# Redesigning a nanobody against a DUF7674 protein

The target was a DUF7674 domain-containing protein from Chryseobacterium.

Target sequence: MTRTYIINQIDAVFDLLVSDSSYLKKKWSKYYNTEYKDNCERLLYFDMMAISAFIIKLFQKKKSKALQSFFDKVEIILNDADSEVKNLILAGLIEGIQQICPYKKIDMRYEFDTWLSPLTKKHWDKLTGFYKFD

Starting nanobody, numbered sequentially along the chain: EVQLLESGGGEVQPGGSLRLSCAASGFTGGVLLQSWYRQAPGKQREWVSHINNTGSTLYAESVKGRFTISRDNAKNTLYLQMSSLRAEDTAVYYCARLYLIEDGPTIVWGQGTLVTVKP

A model of the two together, with the target as the first chain:
Amino acid sequence: MTRTYIINQIDAVFDLLVSDSSYLKKKWSKYYNTEYKDNCERLLYFDMMAISAFIIKLFQKKKSKALQSFFDKVEIILNDADSEVKNLILAGLIEGIQQICPYKKIDMRYEFDTWLSPLTKKHWDKLTGFYKFD
Amino acid sequence: EVQLLESGGGEVQPGGSLRLSCAASGFTGGVLLQSWYRQAPGKQREWVSHINNTGSTLYAESVKGRFTISRDNAKNTLYLQMSSLRAEDTAVYYCARLYLIEDGPTIVWGQGTLVTVKP
């Protein structure tokens, strides 16, 4: 088995992303139990954007260590993921965080930079290009 | 109170077309993602397509090239244009929104509209 098969396990991706924060584990568990109590089918892009909302909360609480650990994991996943997992990270997680930023008056151009490693930063900046700033 | 209401379902011949609509009301804030799902008899609900706030779209492989998701923000309405319909497209179609409220994200579902592709 190659190392990419471990990252391509979708549940393992979610578990890894929330692994270092009791806040993220708690919020993820509550969301999961609410949305999946009667339905076994996964709503992967909804799930990933729910995590985006939790990341915004960590940002608002100024939890820098938790954010750094989270984005370190994002960088690892992006470097080794197949196209499906990569799409979940980019079109789900990162786009989800950026979509919330205007609503919460967070400037996505600058305010996450300290936590973004090179590959994540590259994609972040590319996606930022879909927004208009004054 | 937030609501989603689907319409546009009906019976159609194979190869035919339908346009589904999903009218939204009561949403006052952060809608992050709008999506279509479907559930055929005896099967689990499956994802069909989504569109986000920047207009970016994704499709399930089974519908790519045949279905088009779109939205009209002025009418607060989501659409699914279906063409080249096949028997396996027969299902109840649901729209859903990921909606950000004060307590966190929540998914809001419509009640569904039935699409039947007849021989």

All structures were predicted, and every change in binding was a computer model's assessment of them rather than a measurement.

1. The first design made four substitutions in the starting nanobody, L32Y, S56G, L58M and L98V, and ranked far worse. The original leucines had all touched the target: L32 at M49 and I100, L58 at Y45, and L98 at F46 and M49. The variant could not be placed reliably on the target, so its contacts offered no explanation. The starting sequence remained the template, the design to build on and compare against.

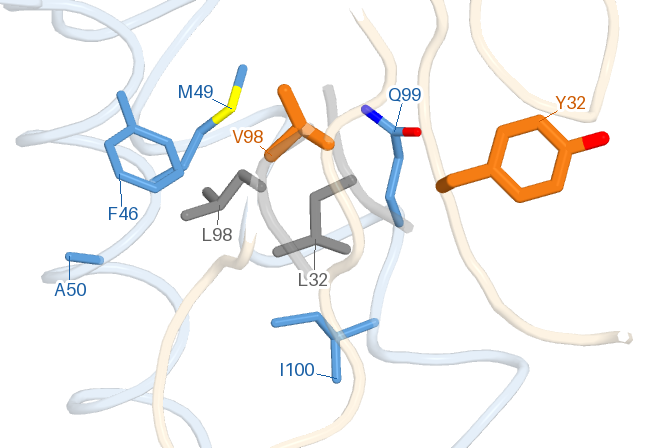
L98V and L32Y, with old side chains in gray, new ones in orange, and target residues F46, M49, Q99 and I100 in blue. Only one of the repeated predictions is pictured each time, with dashes for its possible hydrogen bonds; only those that persist from model to model count as bonds in the text.

2. N52K with T54S was expected to reduce affinity sharply. The binder's N52 had hydrogen-bonded to target E95 and rested against Q99. Lysine went instead to M49 and the backbone of A91, forming no salt bridge with E95. Serine also gave up threonine's contact with target Y131, and either loss may have mattered.

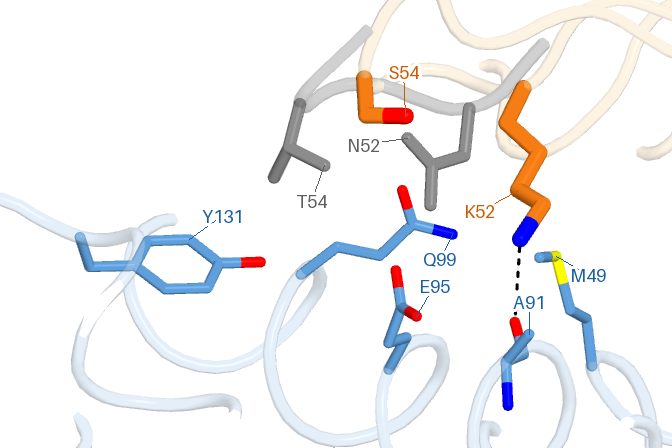
N52K and T54S beside target M49, A91, E95, Q99 and Y131.

3. The design carrying H50Y and S56R ranked worse. Arginine turned a glancing contact with target E95 into a salt bridge and reached F130. Meanwhile, tyrosine exchanged histidine's packing against target Y45 for a hydrogen bond to the A91 backbone. Losing the contact with that ring may have outweighed the new polar interactions.

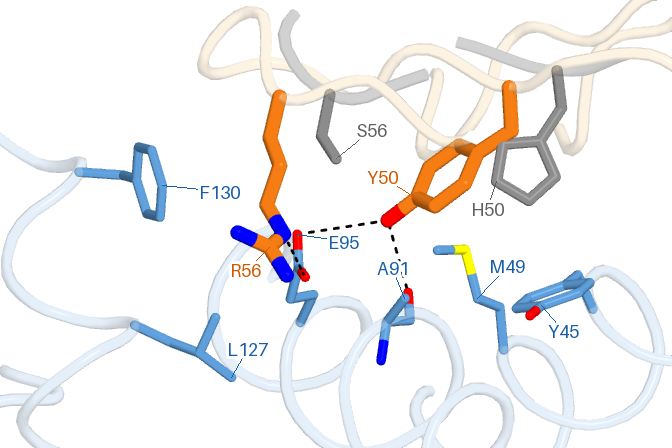
H50Y and S56R near target Y45, A91, E95 and F130.

4. Pairing T54S with I107P was expected to reduce affinity. Serine stayed against target Y131 and added F130, while proline kept isoleucine's contact with target F46 but lost E35. The backbone hydrogen bond from binder L32 to target Q99 also disappeared. Proline restricts the backbone and cannot donate a hydrogen bond, which may have suited this part of the CDR3 loop poorly.

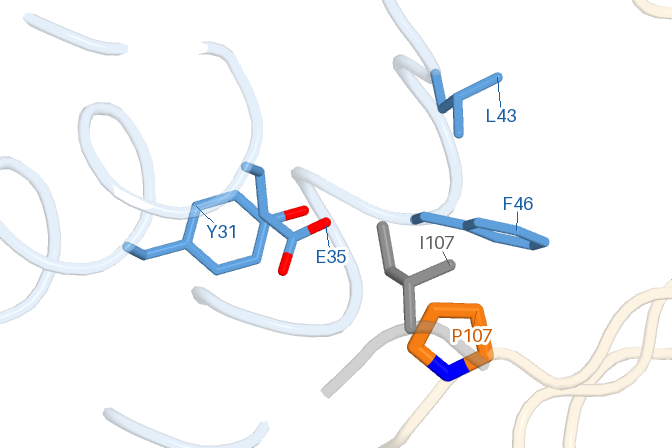
I107P among target Y31, E35, L43 and F46.

5. With S35F and L100M, the nanobody ranked far worse. Phenylalanine touched target Y45 as well as F46, and methionine preserved leucine's contact with target I100. However, the binder shifted, its L33 left target Y45 and F46, and its L32 lost the backbone bond to Q99. A large ring in place of a small serine plausibly crowded the interface.

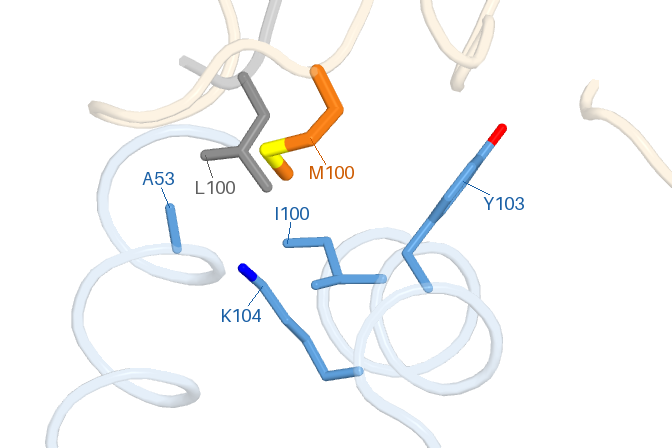
L100M with target A53, I100, Y103 and K104.

6. T54F, L58I, L100Y and E102Y together were expected to reduce affinity greatly. In the template, the first three positions had met target Y131, Y45 and I100, respectively, while E102 only grazed target K57. No dependable bound arrangement emerged for the variant, leaving the cause unresolved.

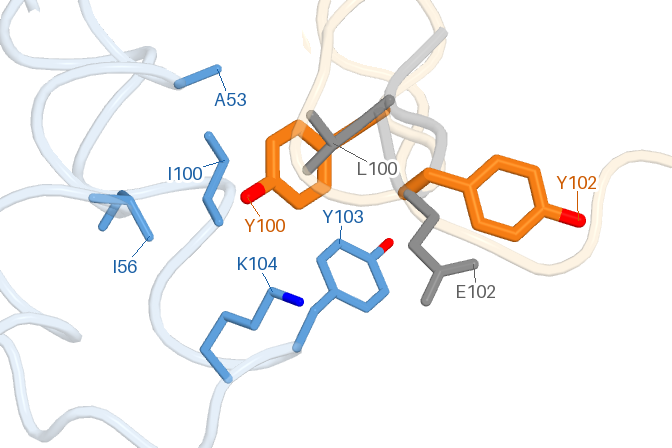
L100Y and E102Y alongside target A53, I56, I100, Y103 and K104.

7. G29D and G30P, neighbors in the CDR1 loop, gave a design that ranked better. Both glycines had only brushed target Y103. Proline now sat against that ring, while aspartate found no lasting partner. The added packing may have helped, as may the stiffening of a loop that had held two flexible glycines. This design became the template.

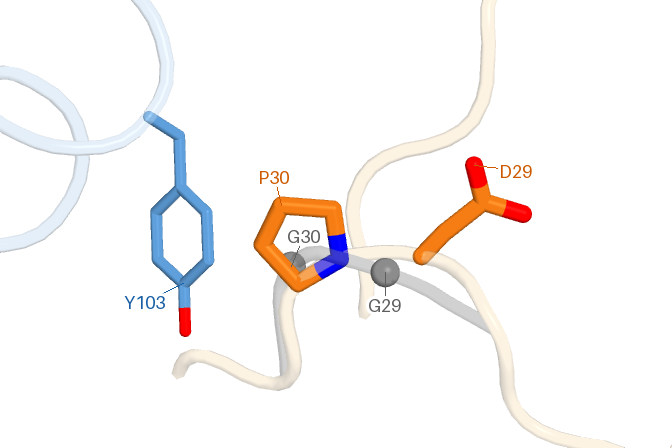
G30P and G29D next to target Y103.

8. Adding L58R and E102D was expected to enhance affinity. Leucine had touched only target Y45, whereas the longer arginine also reached N87 and A91. The new D102 made no consistent contact, but the binder's adjacent D103 gained salt bridges to target K57 and K104. Either site could have supplied the benefit, and both substitutions were carried forward.

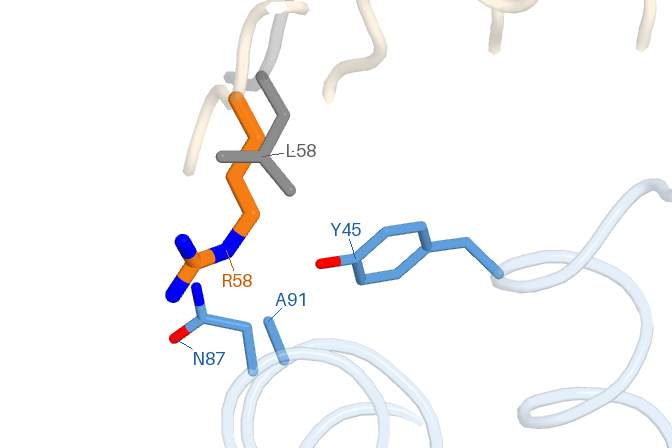
L58R with target Y45, N87 and A91.

9. The combination of H50Y and N52Y ranked far worse. Binder Y50 kept the contact with target Y45 this time and added F46. Binder Y52 lay against M49 and A91, abandoning asparagine's hydrogen bond to target E95 and its contact with Q99. Design 2 had lost the same interactions, suggesting that position 52 needed to engage this polar patch.

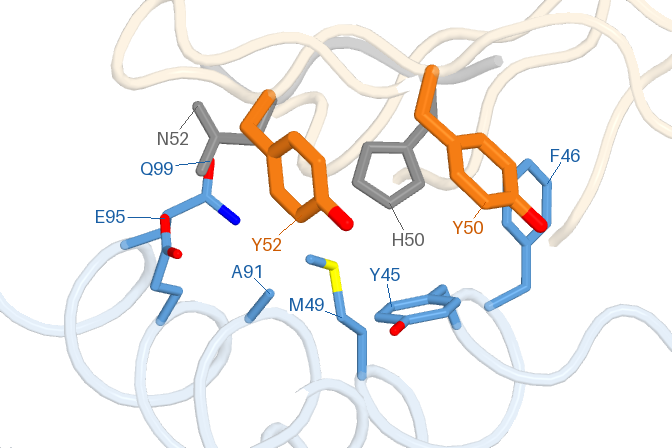
N52Y and H50Y among target Y45, F46, M49, A91, E95 and Q99.

10. L32F, N52R, L98F and Y99H were introduced together, and the design ranked better. Where asparagine had offered a hydrogen bond to target E95, arginine formed a salt bridge, along with hydrogen bonds to Q99 and the backbone of A91 and G92. Its broad, charged tip is well suited to bridging several acceptors. The phenylalanines kept the leucines' contacts and extended them, F32 to target Y103 and more of Q99, and F98 to target A50. Binder position 99 had no regular partner before or after. Elsewhere, binder T106 gained a hydrogen bond to target E35, and L100 moved from target I100 to A53. All four substitutions entered the template.

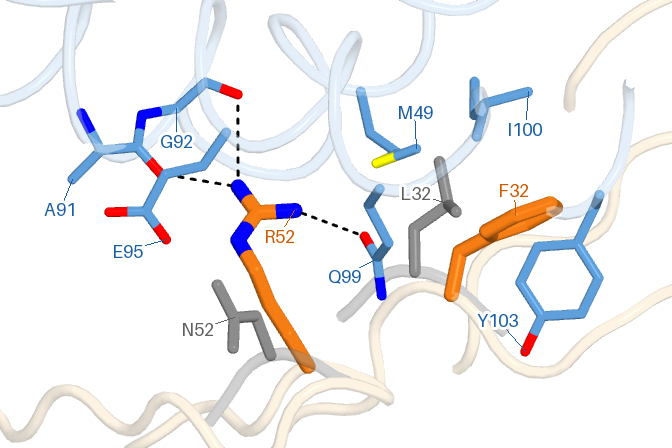
N52R and L32F facing target M49, A91, G92, E95, Q99, I100 and Y103.

11. The reversions F32L, R52N, R58L and F98L were expected to reduce affinity. The network around binder position 52 shrank to a hydrogen bond with target E95. The leucines lost target M49 and Y103 at position 32, A50 at position 98, and a hydrogen bond that the template's R58 made to Y45. This supported the four larger residues as a group, without separating their contributions.

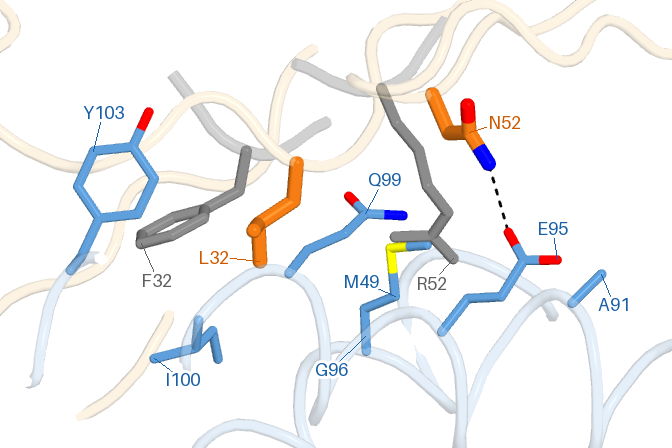
R52N and F32L near target M49, A91, E95, Q99, I100 and Y103.

12. A design with F32Q and T54K ranked worse. Glutamine added a hydrogen bond to target Q99 but surrendered the ring's contacts with I100 and Y103. Lysine left target Y131 for a salt bridge with E95, and binder R52 lost its bond to Q99. The new polar contacts apparently did not repay the lost packing, perhaps because R52 already paired with E95.

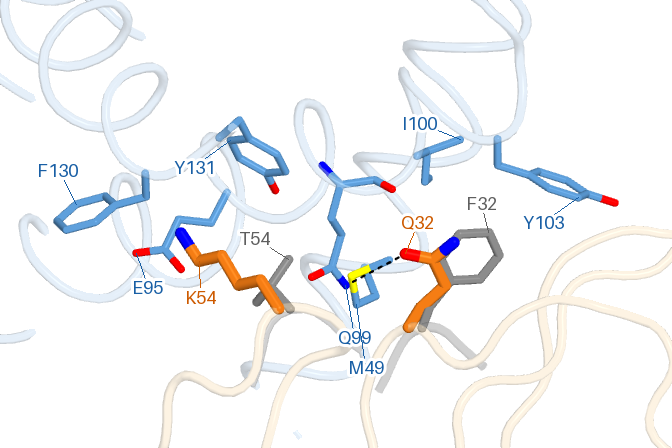
F32Q and T54K with target E95, Q99, I100, Y103 and Y131.

13. T54S and P105V left the ranking essentially unchanged. Valine retained proline's contacts with target A50 and F54 and added Y31. Serine lost target Y131, and binder F32 slipped off target Y103 as L100 reached it. Gains and losses may have balanced, or both positions may have been tolerant. The template was kept.

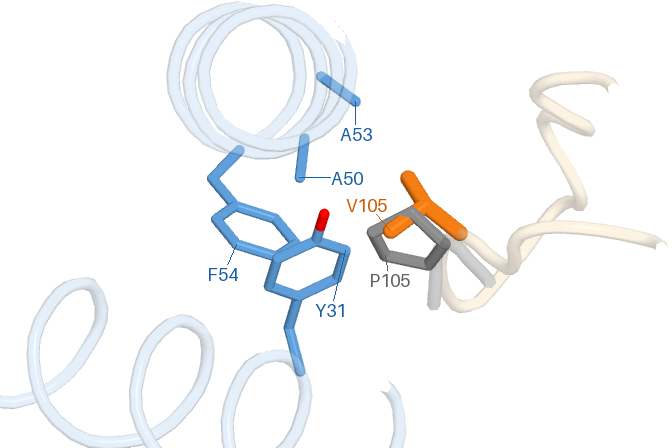
P105V beside target Y31, A50, A53 and F54.

14. After P30W and D103R, predicted affinity was about the same. Tryptophan covered target P102 in addition to the Y103 that proline had touched. Binder position 103 only skimmed target K30 with either charge, which may explain why reversal was tolerated. The extra aromatic surface brought no evident net benefit, and neither substitution was retained.

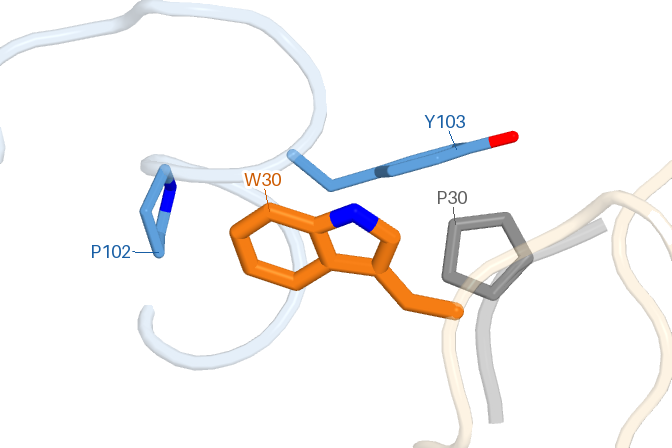
P30W against target P102 and Y103.

15. The set N53D, R58H, F98N and L100F ranked worse. Aspartate hydrogen-bonded to target Q99 and Y103, and binder F100 added target M49 to the existing contact with A53. But asparagine at 98 gave up nearly all the packing against target F46, M49 and A50, while histidine at 58 lost Y45. A small polar residue was probably a poor match for that hydrophobic patch, although its effect was not isolated.

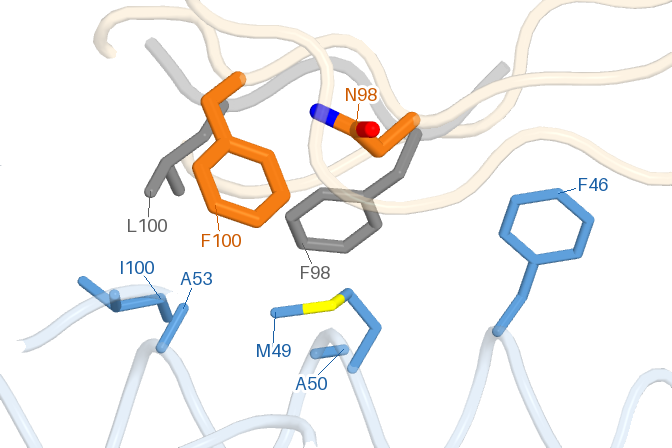
F98N and L100F among target F46, M49, A50, A53 and I100.

16. P30M with F98W was expected to reduce affinity. Methionine still touched target Y103 but lacked proline's rigidity. Tryptophan held on to target F46 and M49 while trading A50 for A53, and binder R58 came away from target Y45. The larger ring may have altered how the nanobody sat, or a looser CDR1 may have been responsible.

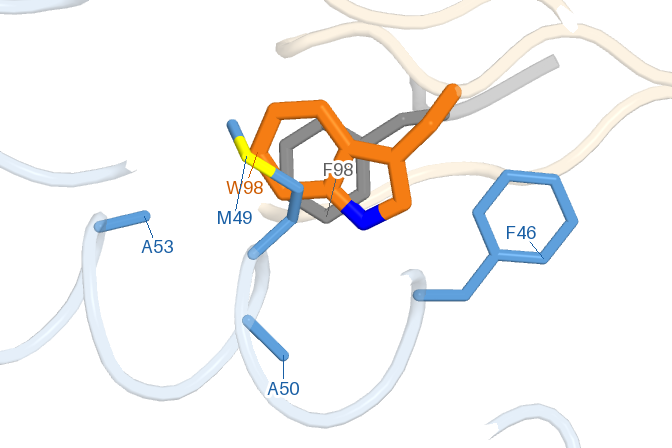
F98W with target F46, M49, A50 and A53.

17. Combining F32L, R52K, R58L and F98L produced a design that ranked worse. Lysine preserved the salt bridge to target E95 but not arginine's hydrogen bonds to A91, G92 and Q99. The leucines at 32, 58 and 98 lost target Y103, Y45 and A50, respectively. Keeping a positive charge at 52 was not enough to sustain the ranking amid those losses.

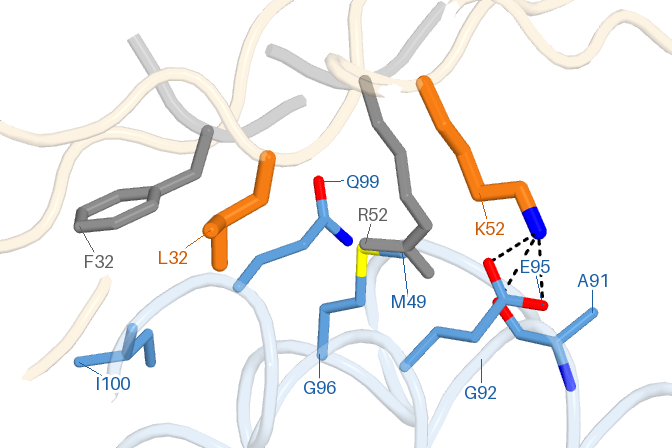
R52K and F32L alongside target M49, A91, G92, E95, Q99 and I100.

Design 10 was the best overall and ranked far better than the starting nanobody, with a confidently predicted interface. It carried G29D, G30P, L32F, N52R, L58R, L98F, Y99H and E102D.

Final sequence: EVQLLESGGGEVQPGGSLRLSCAASGFTDPVFLQSWYRQAPGKQREWVSHIRNTGSTRYAESVKGRFTISRDNAKNTLYLQMSSLRAEDTAVYYCARFHLIDDGPTIVWGQGTLVTVKP

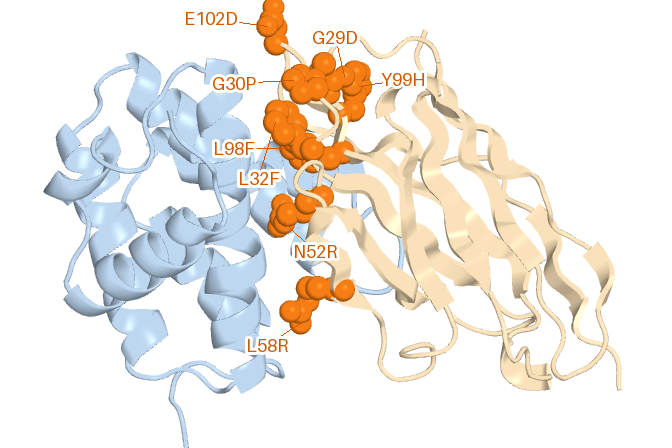
The final complex, with the target in pale blue, the nanobody in pale orange, and side chains that differ from the start as orange spheres.

Against this target, the predictions favored well-fitted hydrophobic cover over L43, Y45, F46, M49 and A50. The binder supplied it through L33, Y37, F98, I107 and W109, with H50 against target Y45 and small residues at 35 and 96 beside target F46. Designs with phenylalanine at 98 outranked those with leucine, valine, asparagine or tryptophan. A second patch, target I100 and Y103, suited phenylalanine at binder position 32, with proline or tryptophan at 30 also meeting Y103.

The favored polar contacts came from arginines that did several jobs. Binder R52 paired with target E95 while hydrogen-bonding to Q99 and nearby backbone, and R58 both lay against and hydrogen-bonded to target Y45.

The predictions disfavored designs that put tyrosine at binder position 50, lysine or tyrosine at 52, a bulky ring at 35, proline at 107, or polar side chains at 32 and 98. Because substitutions always came in groups, these preferences remain inferences. More broadly, an added salt bridge or hydrogen bond tended not to raise predicted affinity when the same design gave up packing against the target's aromatic rings.